# Designing a minibinder against a chalcone isomerase domain

The target is a chalcone isomerase domain-containing protein from Gallaecimonas.

Target sequence: MKWLLILLLAMPAFGQWQLQGQGRYSYLFWDLYDARYYKAEDGQALSLTYLRAIDADDILAQTRKEWRRLDLGQPQWLAWLARYCPDVQAGDELRLEVQQQQSRLYFNGQLLASNDDPAFGPAFLAIWLSHKTRAPGLRQALLGKEEQCETC

Starting binder: EPSEEERIRRRIRRLPPFGPREVLRRFSPRERRIIGRILLRLVEAGRAPALDEDDVEDLLEVFEEDDDDGDLSRELRRRLIEAVYASR

Predicted structure:
């Protein structure tokens, strides 16, 4: 029993995803998805659980608009999303993990693709996490305790 | 028995979420006045954070064609423009 306690104490939390905050994204009359923001020692992740069906083309169109508003975006980033972003149904999860200067896109827990451009992941997450986001209430909910010192 | 507002909310929820002009043109002018009041409440609750100037222009075009309630159209313009400006 003594060594079991030692093993438990020796288990590092390195690489574990820690939930920072969560919130719901609504647009006009629709609730579109629940978002969850995670951090690890070497990365960050955003999980979107959709509340309704959305075509990939609409996800892409909205991403283009948000990147243009943020003065971000590159044609190859949109092309990459066009190739790999699926249509989604209610209950589906899209997750982007940004870690070790690359990004991994998961659909319902299955890895769809990786993007080796170190600027892609941060630019995509900026849609929700930038001070210029169109969803400042959601941003605050996602950042949670991390944002509490912003008024300093 | 669902109210007229609740029946309208259910119809809207079944429509695609993008293309607000197309959504609103599926409804009569009377139904649009009800939708306009719903929209005012949503904006006040912070549920219109992703609007841009094009979205606002599209919405207002439809409501301003319905001249039966100019007070509603003017309040919508004021609140939607404020919402877009506040998000910058």
């Amino acid at each position: 029993m003594k060594w079991l306690l030692i093993l438990l104490l020796a288990m590092p939390a390195f690489g574990q995803w820690q939930l920072q905050g969560q919130g719901r994204y609504s647009y006009l009359f629709w609730d579109l998805y629940d978002a969850r923001y995670y951090k690890a020692e070497d990365g960050q992740a955003l999980s979107l659980t959709y509340l309704r069906a959305i075509d990939a083309d609409d996800i892409l169109a909205q991403t283009r608009k948000e990147w243009r508003r943020l003065d971000l975006g590159q044609p190859q980033w949109l092309a990459w999303l066009a190739r790999y972003c699926p249509d989604v149904q209610a209950g589906d999860e899209l997750r982007l993990e940004v870690q070790q200067q690359q990004s991994r896109l998961y659909f319902n827990g299955q890895l769809l693709a990786s993007n080796d451009d170190p600027a892609f992941g941060p630019a995509f997450l900026a849609i929700w996490l930038s001070h210029k986001t169109r969803a400042p209430g959601l941003r605050q909910a996602l950042l949670g305790k991390e944002e509490q010192c912003e008024t300093c | 028995e669902p109210s007229e507002e609740e029946r309208i909310r259910r119809r809207i929820r079944r429509l695609p979420p993008f293309g607000p002009r197309e959504v609103l043109r599926r409804f009569s002018p009377r139904e649009r006045r009800i939708i306009g009041r719903i929209l005012l409440r949503l904006v006040e609750a912070g549920r219109a954070p992703a609007l841009d100037e094009d979205d606002v222009e599209d919405l207002l075009e439809v409501f301003e064609e319905d001249d039966d309630d100019g007070d509603l159209s003017r309040e919508l313009r004021r609140r939607l423009i404020e919402a877009v400006y506040a998000s910058r």

Every structure and outcome here comes from computation, and none has been measured in an experiment.

## The binder's loops and neighbouring helices

Pro16Met and Leu59Gly replace a binder proline that grazes target Trp30 and Arg52 and a leucine that grazes target Leu28. What is their predicted effect on binding? Negative, and strongly so. No reliable complex emerges, perhaps because the loop loses rigidity or glycine weakens a helix. The starting design remains the current lead, on which each step builds until something beats it.

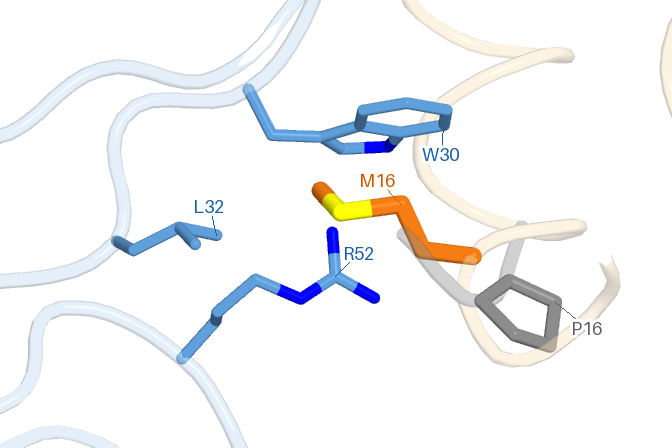
Pro16Met overlaid on the earlier pose near target Trp30, Leu32 and Arg52, with the old side chain gray, the new orange and target residues blue. Here and below, any dashes link polar atoms that lie close in one sampled model; a bond that most other predictions lack is treated as absent in the text.

Binder Phe18 nestles among target Tyr27, Leu32, Ile54, Asp58 and Gln62, while binder Leu39 meets target Phe29. What verdict would you give Phe18Gln with Leu39Tyr? Unfavourable: predicted binding falls. Gln18 touches only target Trp30, and although Tyr39 reaches target Leu28 and Phe29, binder Ile38 and Leu42 lose Phe29. Either mutation could be disturbing the hydrophobic fit.

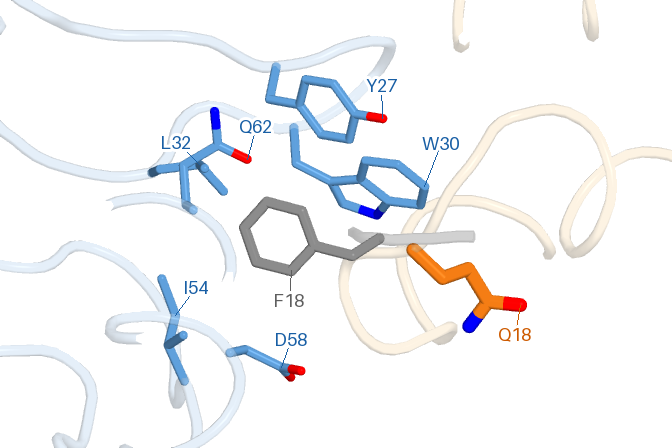
Phe18Gln with target Tyr27, Trp30, Leu32, Ile54, Asp58 and Gln62.

Binder Leu15 makes backbone hydrogen bonds to target Trp30 and Arg52, and binder Ile35 rests on target Phe29. Is there any benefit from Leu15Glu with Ile35Val? Neither benefit nor harm is predicted, so neither is kept. The contacts persist, plausibly because the backbone does the work at 15 and valine is still hydrophobic.

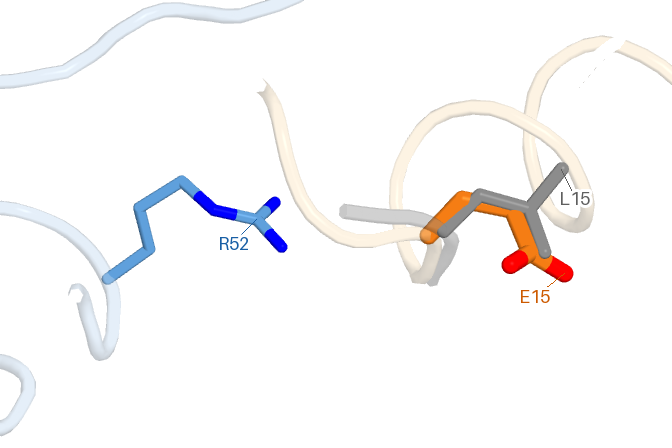
Leu15Glu beside target Arg52.

Phe18Arg replaces the ring lying on the target's Leu32 and Ile54 patch, and Ala50Met enlarges a residue touching target Tyr25 and Tyr27. True or false: the pair weakens binding? False; predicted binding barely shifts, and the current lead stays. Arg18 forms a salt bridge with target Asp58, while Met50 meets target Tyr25 and Ala135 and bonds through its backbone to Arg134. These gains may offset the missing ring.

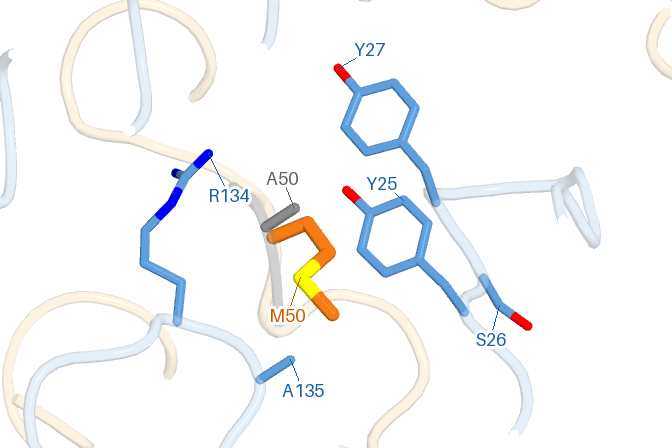
Ala50Met with target Tyr25, Tyr27, Arg134 and Ala135.

Gly19Asp alters a residue without a steady target partner, and Ala50Gly removes the methyl group against target Tyr25 and Tyr27. True or false: this step favours binding? True, by prediction, and it becomes the current lead. Asp19 finds no partner, but Gly50 bonds backbone to backbone with target Arg134, and binder Arg88 no longer sits near target Arg69. A more pliable loop or reduced charge repulsion may help.

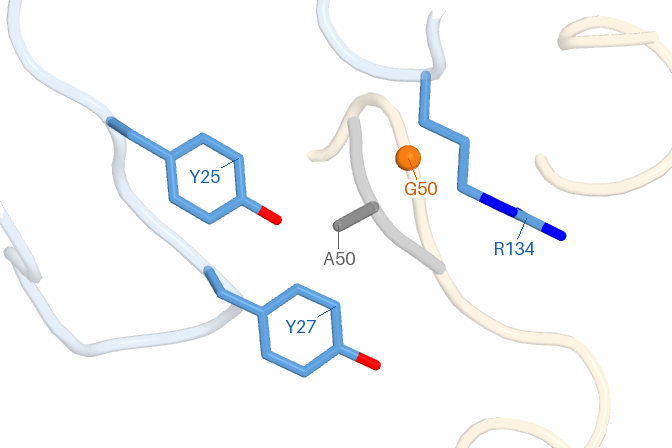
Ala50Gly with target Tyr25, Tyr27 and Arg134.

Leu15Gly changes the residue whose backbone holds target Trp30 and Arg52, and Pro49Asp one that brushes target Arg134 and Pro136. Is it correct that this variant outperforms the current lead? Correct: it is predicted to bind better, and both mutations carry forward. Gly15 keeps its bonds. Asp49 lies against target Arg134 and Ala135, its backbone bonding to Tyr25, while binder Arg47 gains contacts with target Ser26 and Leu28. That loop may be better seated, though neither mutation can be credited alone.

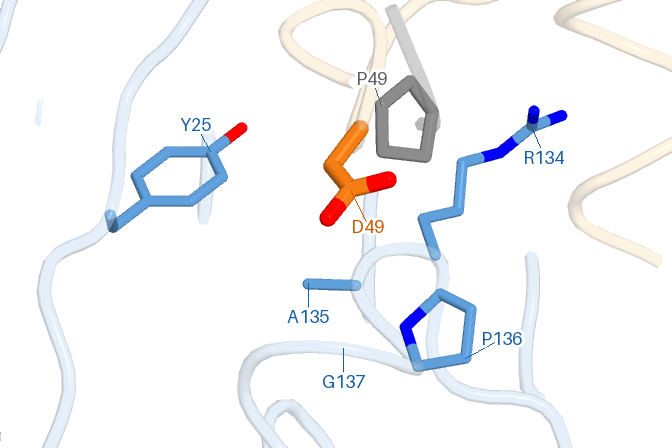
Pro49Asp with target Tyr25, Arg134, Ala135 and Pro136.

## Around the target's aromatic loop

Binder Ile12 presses on target Phe29 and Trp30, with a backbone bond to the latter, and binder Leu59 skims target Leu28. What do Ile12Tyr and Leu59Lys do to predicted binding? The effect is negative, by a wide margin. The binder cannot be placed with confidence, so contacts offer no explanation; tyrosine may be too bulky, or lysine may unsettle the fold.

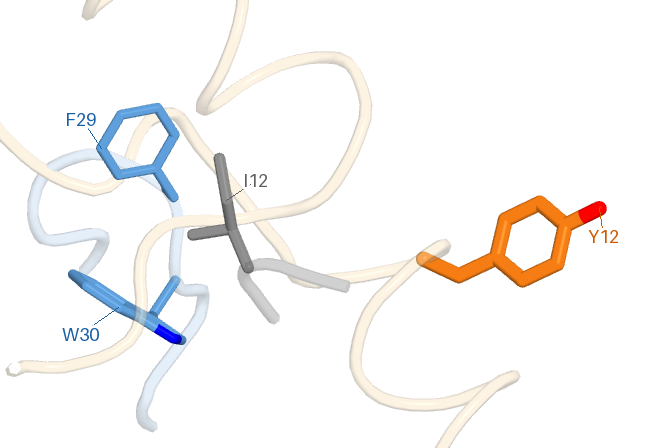
Ile12Tyr overlaid on the earlier pose beside target Phe29 and Trp30.

Binder Phe18 now contacts target Leu32, Ile54, Asp58 and Gln62, and the backbone of binder Ser87 bonds to target Arg69. Your verdict on Phe18Arg with Ser87Gly? Unfavourable: modelled binding goes down. Neither new residue holds a steady contact, and binder Asp49 loses target Tyr25. This time Arg18 has no salt bridge, which may leave the ring's loss uncompensated.

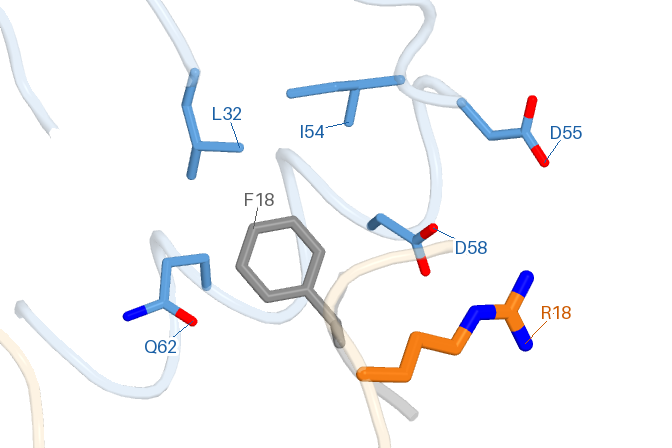
Phe18Arg with target Leu32, Ile54, Asp58 and Gln62.

Binder Ala48 hardly reaches target Leu28, while binder Asp49 engages target Tyr25, Arg134 and Ala135. Any benefit from Ala48Leu with Asp49Asn? None; the pair is a predicted liability. Leu48 makes only glancing contact, and Asn49 gains a bond to target Ser26's backbone but leaves Arg134. The cost may lie elsewhere, as binder Phe18, Leu42 and Arg47 each lose some packing.

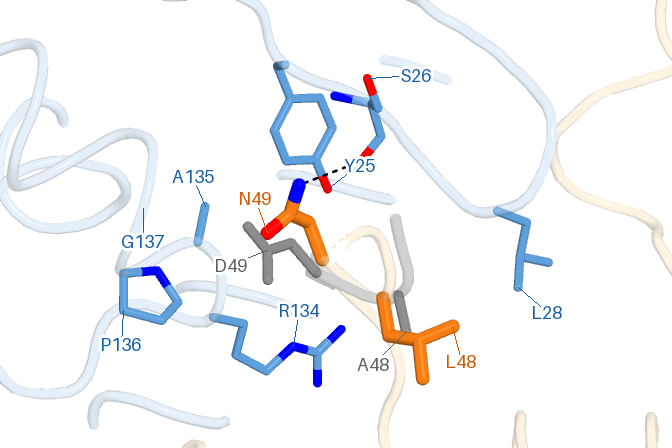
Asp49Asn and Ala48Leu with target Tyr25, Ser26, Leu28, Arg134 and Ala135.

Ile8Val and Pro20Leu change two helical binder residues with no lasting target contact. True or false: they favour binding relative to the current lead? True, in the prediction, and this variant takes over. Val8 still has no partner, but Leu20 settles against target Leu28 and Trp30. That added hydrophobic contact is the likeliest reason, though the mutations are not tested separately.

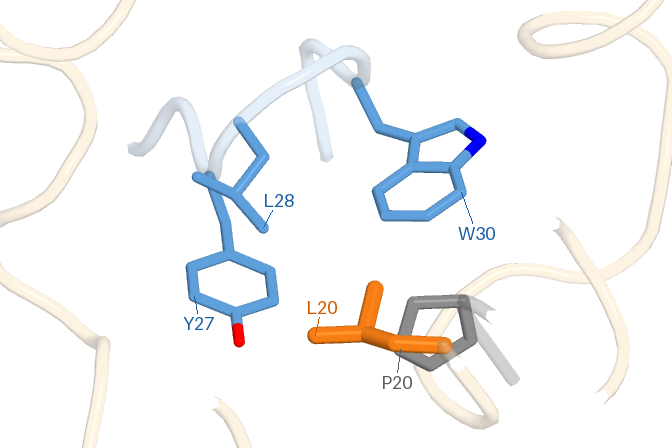
Pro20Leu with target Tyr27, Leu28 and Trp30.

Binder Leu42 covers target Leu28 and Phe29, and binder Leu51 covers target Tyr27 and Leu28. True or false: Leu42Ile with Leu51Ala makes a weaker binder? True, it is predicted to be weaker. Ile42 retains only Phe29, and Ala51 trades its packing for a backbone bond to target Arg134. Both leave target Leu28, which probably benefits from being enclosed.

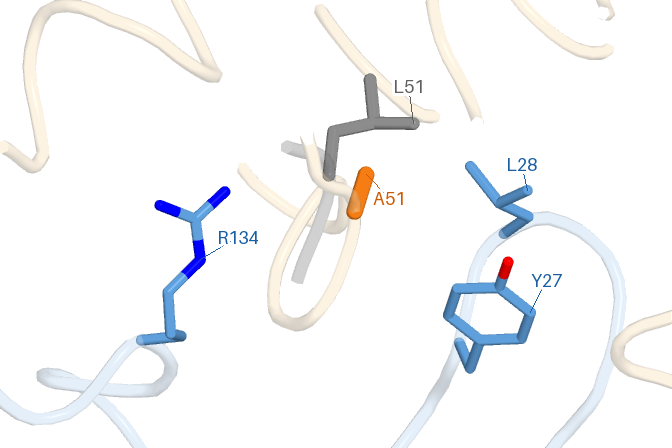
Leu51Ala with target Tyr27, Leu28 and Arg134.

Phe18Arg takes the ring off the target's Leu32 and Ile54 patch, and Leu20Gly removes the side chain against target Leu28 and Trp30. Is it correct that this variant beats the current lead? Incorrect: its computed binding is far poorer. Arg18 merely brushes Trp30 and Gly20 holds nothing steadily, so losing two hydrophobic anchors together is the likely cause.

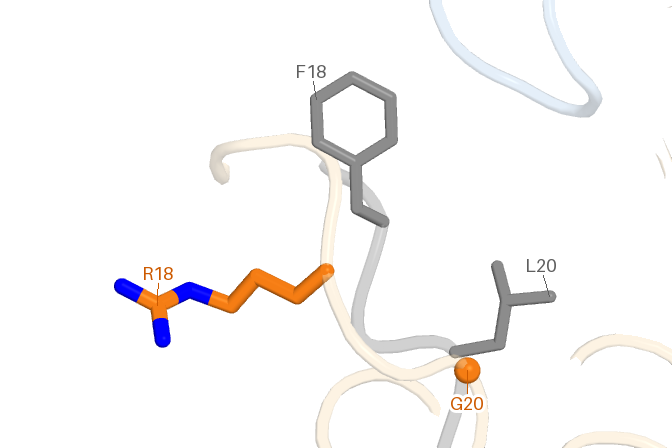
Phe18Arg and Leu20Gly, with the old binder overlaid on the new pose and no target residue near enough to draw.

## Along the target from Ser26 to Asp31

Binder Arg47 hydrogen-bonds to target Ser26, Leu28 and Trp30 and forms a salt bridge with Asp31. Binder Gly50 only skims target Tyr25, Tyr27 and Arg134. What verdict describes the predicted effect of Arg47Glu with Gly50Ala? Negative. Glu47 loses the whole network; Ala50 touches target Tyr27 as binder Leu51 lets go of it. Charge reversal near Asp31 could be responsible, but so could losing glycine's flexibility.

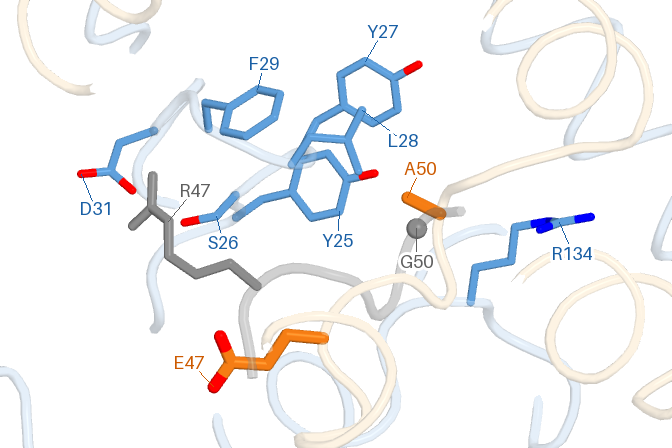
Arg47Glu and Gly50Ala with target Ser26, Tyr27, Leu28, Asp31 and Arg134.

Now Arg47Glu, at that same network, comes with Ala48Leu, at the fringe of target Leu28. What is your verdict? Neutral: predicted binding is flat, and the current lead stands. Neither new residue has a steady partner, but binder Pro17, Asp49 and Asp55 gain packing on target Leu32, Tyr25 and Tyr27, respectively. The arginine's many contacts thus seem replaceable, depending on the accompanying mutation.

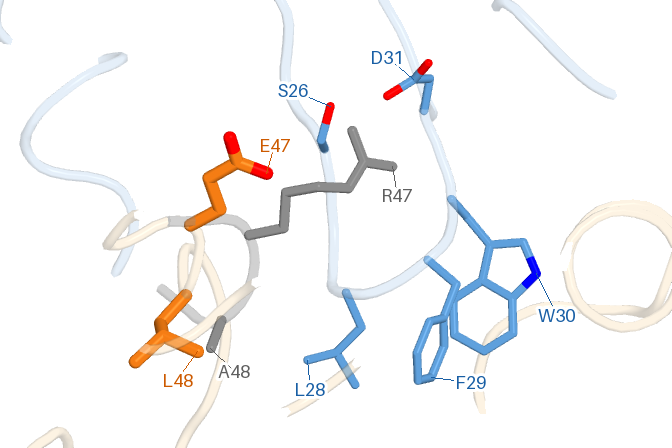
Arg47Glu and Ala48Leu with target Ser26, Leu28, Trp30 and Asp31.

Binder Ile12 lies against target Phe29 and Trp30, and binder Ile38 against Phe29. Any gain from Ile12Thr with Ile38Val? None; they are a severe predicted liability. There is no trustworthy pose to inspect, but smaller side chains, one of them polar, may cover those aromatic rings poorly.

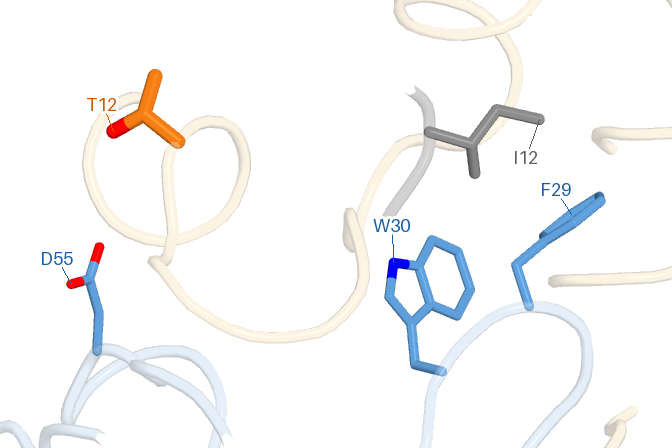
Ile12Thr overlaid on the earlier pose near target Phe29 and Trp30.

Pro17Asp replaces a proline resting on target Trp30 and Arg52, and Arg47Leu replaces the partner of target Ser26 and Asp31. True or false: binding weakens? True, and the predicted drop is large. Asp17 scarcely reaches the proline's partners and Leu47 has none. Binder Phe18 also loses target Gln62, and binder Asp55 its salt bridge to target Lys65. The proline may both pack and shape its loop.

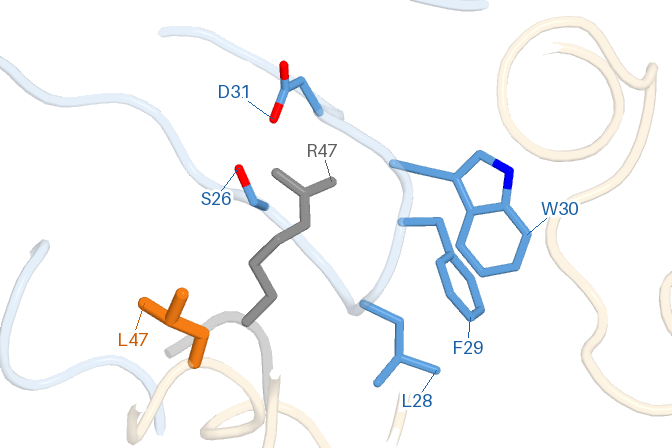
Arg47Leu with target Ser26, Leu28, Trp30 and Asp31.

Suppose Arg47Leu, again replacing that well-connected arginine, comes with Ala48Leu beside target Leu28. Is it correct that this outperforms the current lead? Incorrect: predicted binding is on par, and the pair is dropped. Leu47 has no steady contact and Leu48 only grazes Leu28, while binder Gly15 and Pro17 pick up target Trp30 and Leu32. This tolerance points to Pro17Asp as the likelier culprit in the previous step.

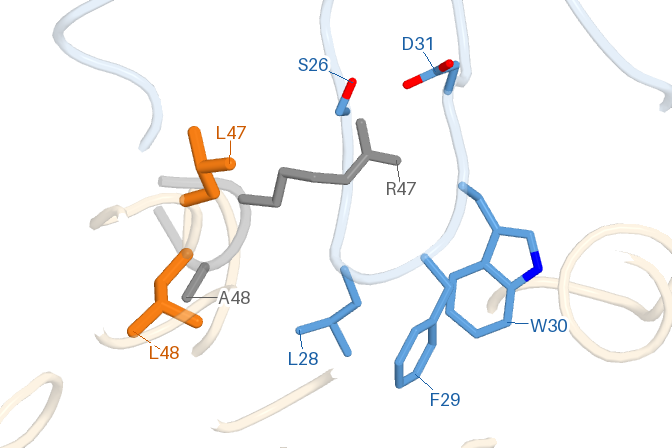
Arg47Leu and Ala48Leu with target Ser26, Leu28, Phe29 and Asp31.

## The binder's helical framework

Binder Arg26 and Leu76 sit in helices and have no steady target contact. What is the predicted effect of Arg26Glu with Leu76Ala: is it correct to call it an improvement? Incorrect; the variant underperforms. The new residues do not engage the target either, so contacts do not explain the result. The binder's own packing or charge balance may suffer.

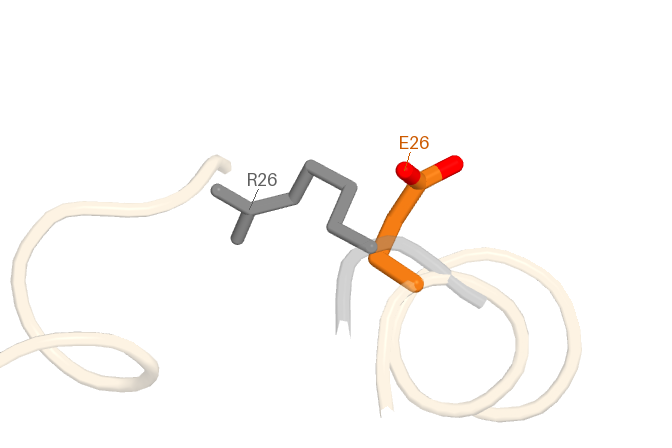
Arg26Glu, with no target residue near enough to draw.

Binder Arg14 just reaches target Arg52, and binder Leu39 sits against target Leu28 and Phe29. What is the expected effect of Arg14Glu with Leu39Trp on binding? Negative, and markedly so. Both retain their partners, while target Tyr27 swaps packing with binder Leu51 for binder Asp55. Such small shifts hardly explain the loss, though tryptophan's bulk or the reversed charge might.

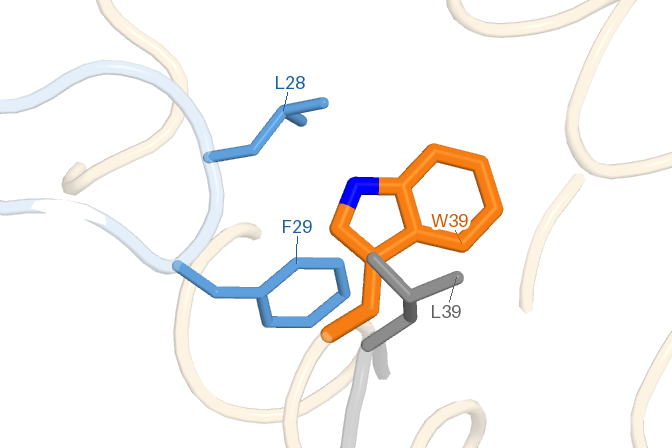
Leu39Trp with target Leu28 and Phe29.

## The whole interface

The best design carries Ile8Val, Leu15Gly, Gly19Asp, Pro20Leu, Pro49Asp and Ala50Gly. It is predicted to bind far better than the start, with a confidently modelled interface.

Final binder: EPSEEERVRRRIRRGPPFDLREVLRRFSPRERRIIGRILLRLVEAGRADGLDEDDVEDLLEVFEEDDDDGDLSRELRRRLIEAVYASR

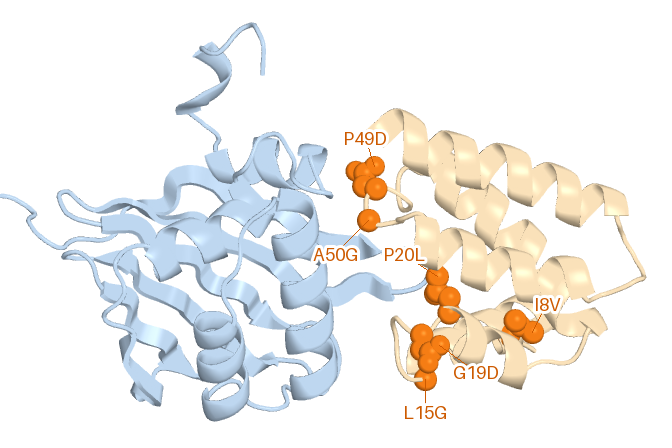
The final complex, with the target pale blue, the binder pale orange and side chains that differ from the start as orange spheres.

So what does this target want? The predictions favour a hydrophobic cradle around its Leu28, Phe29 and Trp30, built from binder Ile12, Pro17, Leu20, Val23, Ile35, Ile38, Leu39, Leu42 and Leu51. They also favour phenylalanine at binder position 18, against target Leu32 and Ile54. Acidic binder residues 52 and 55 pair with target Lys65, though neither is varied. Position 15 seems to need only its backbone, glycine appears to suit 50, valine is tolerated at 35, and Arg47 can be replaced when leucine occupies 48.

Because every mutation comes paired, the warnings are inferences. The predictions argue against polar replacements at binder positions 12, 17 and 18, large aromatics at 39, trimming Leu20 or Leu51, and disturbing helical leucines such as 59 and 76, however little they touch the target.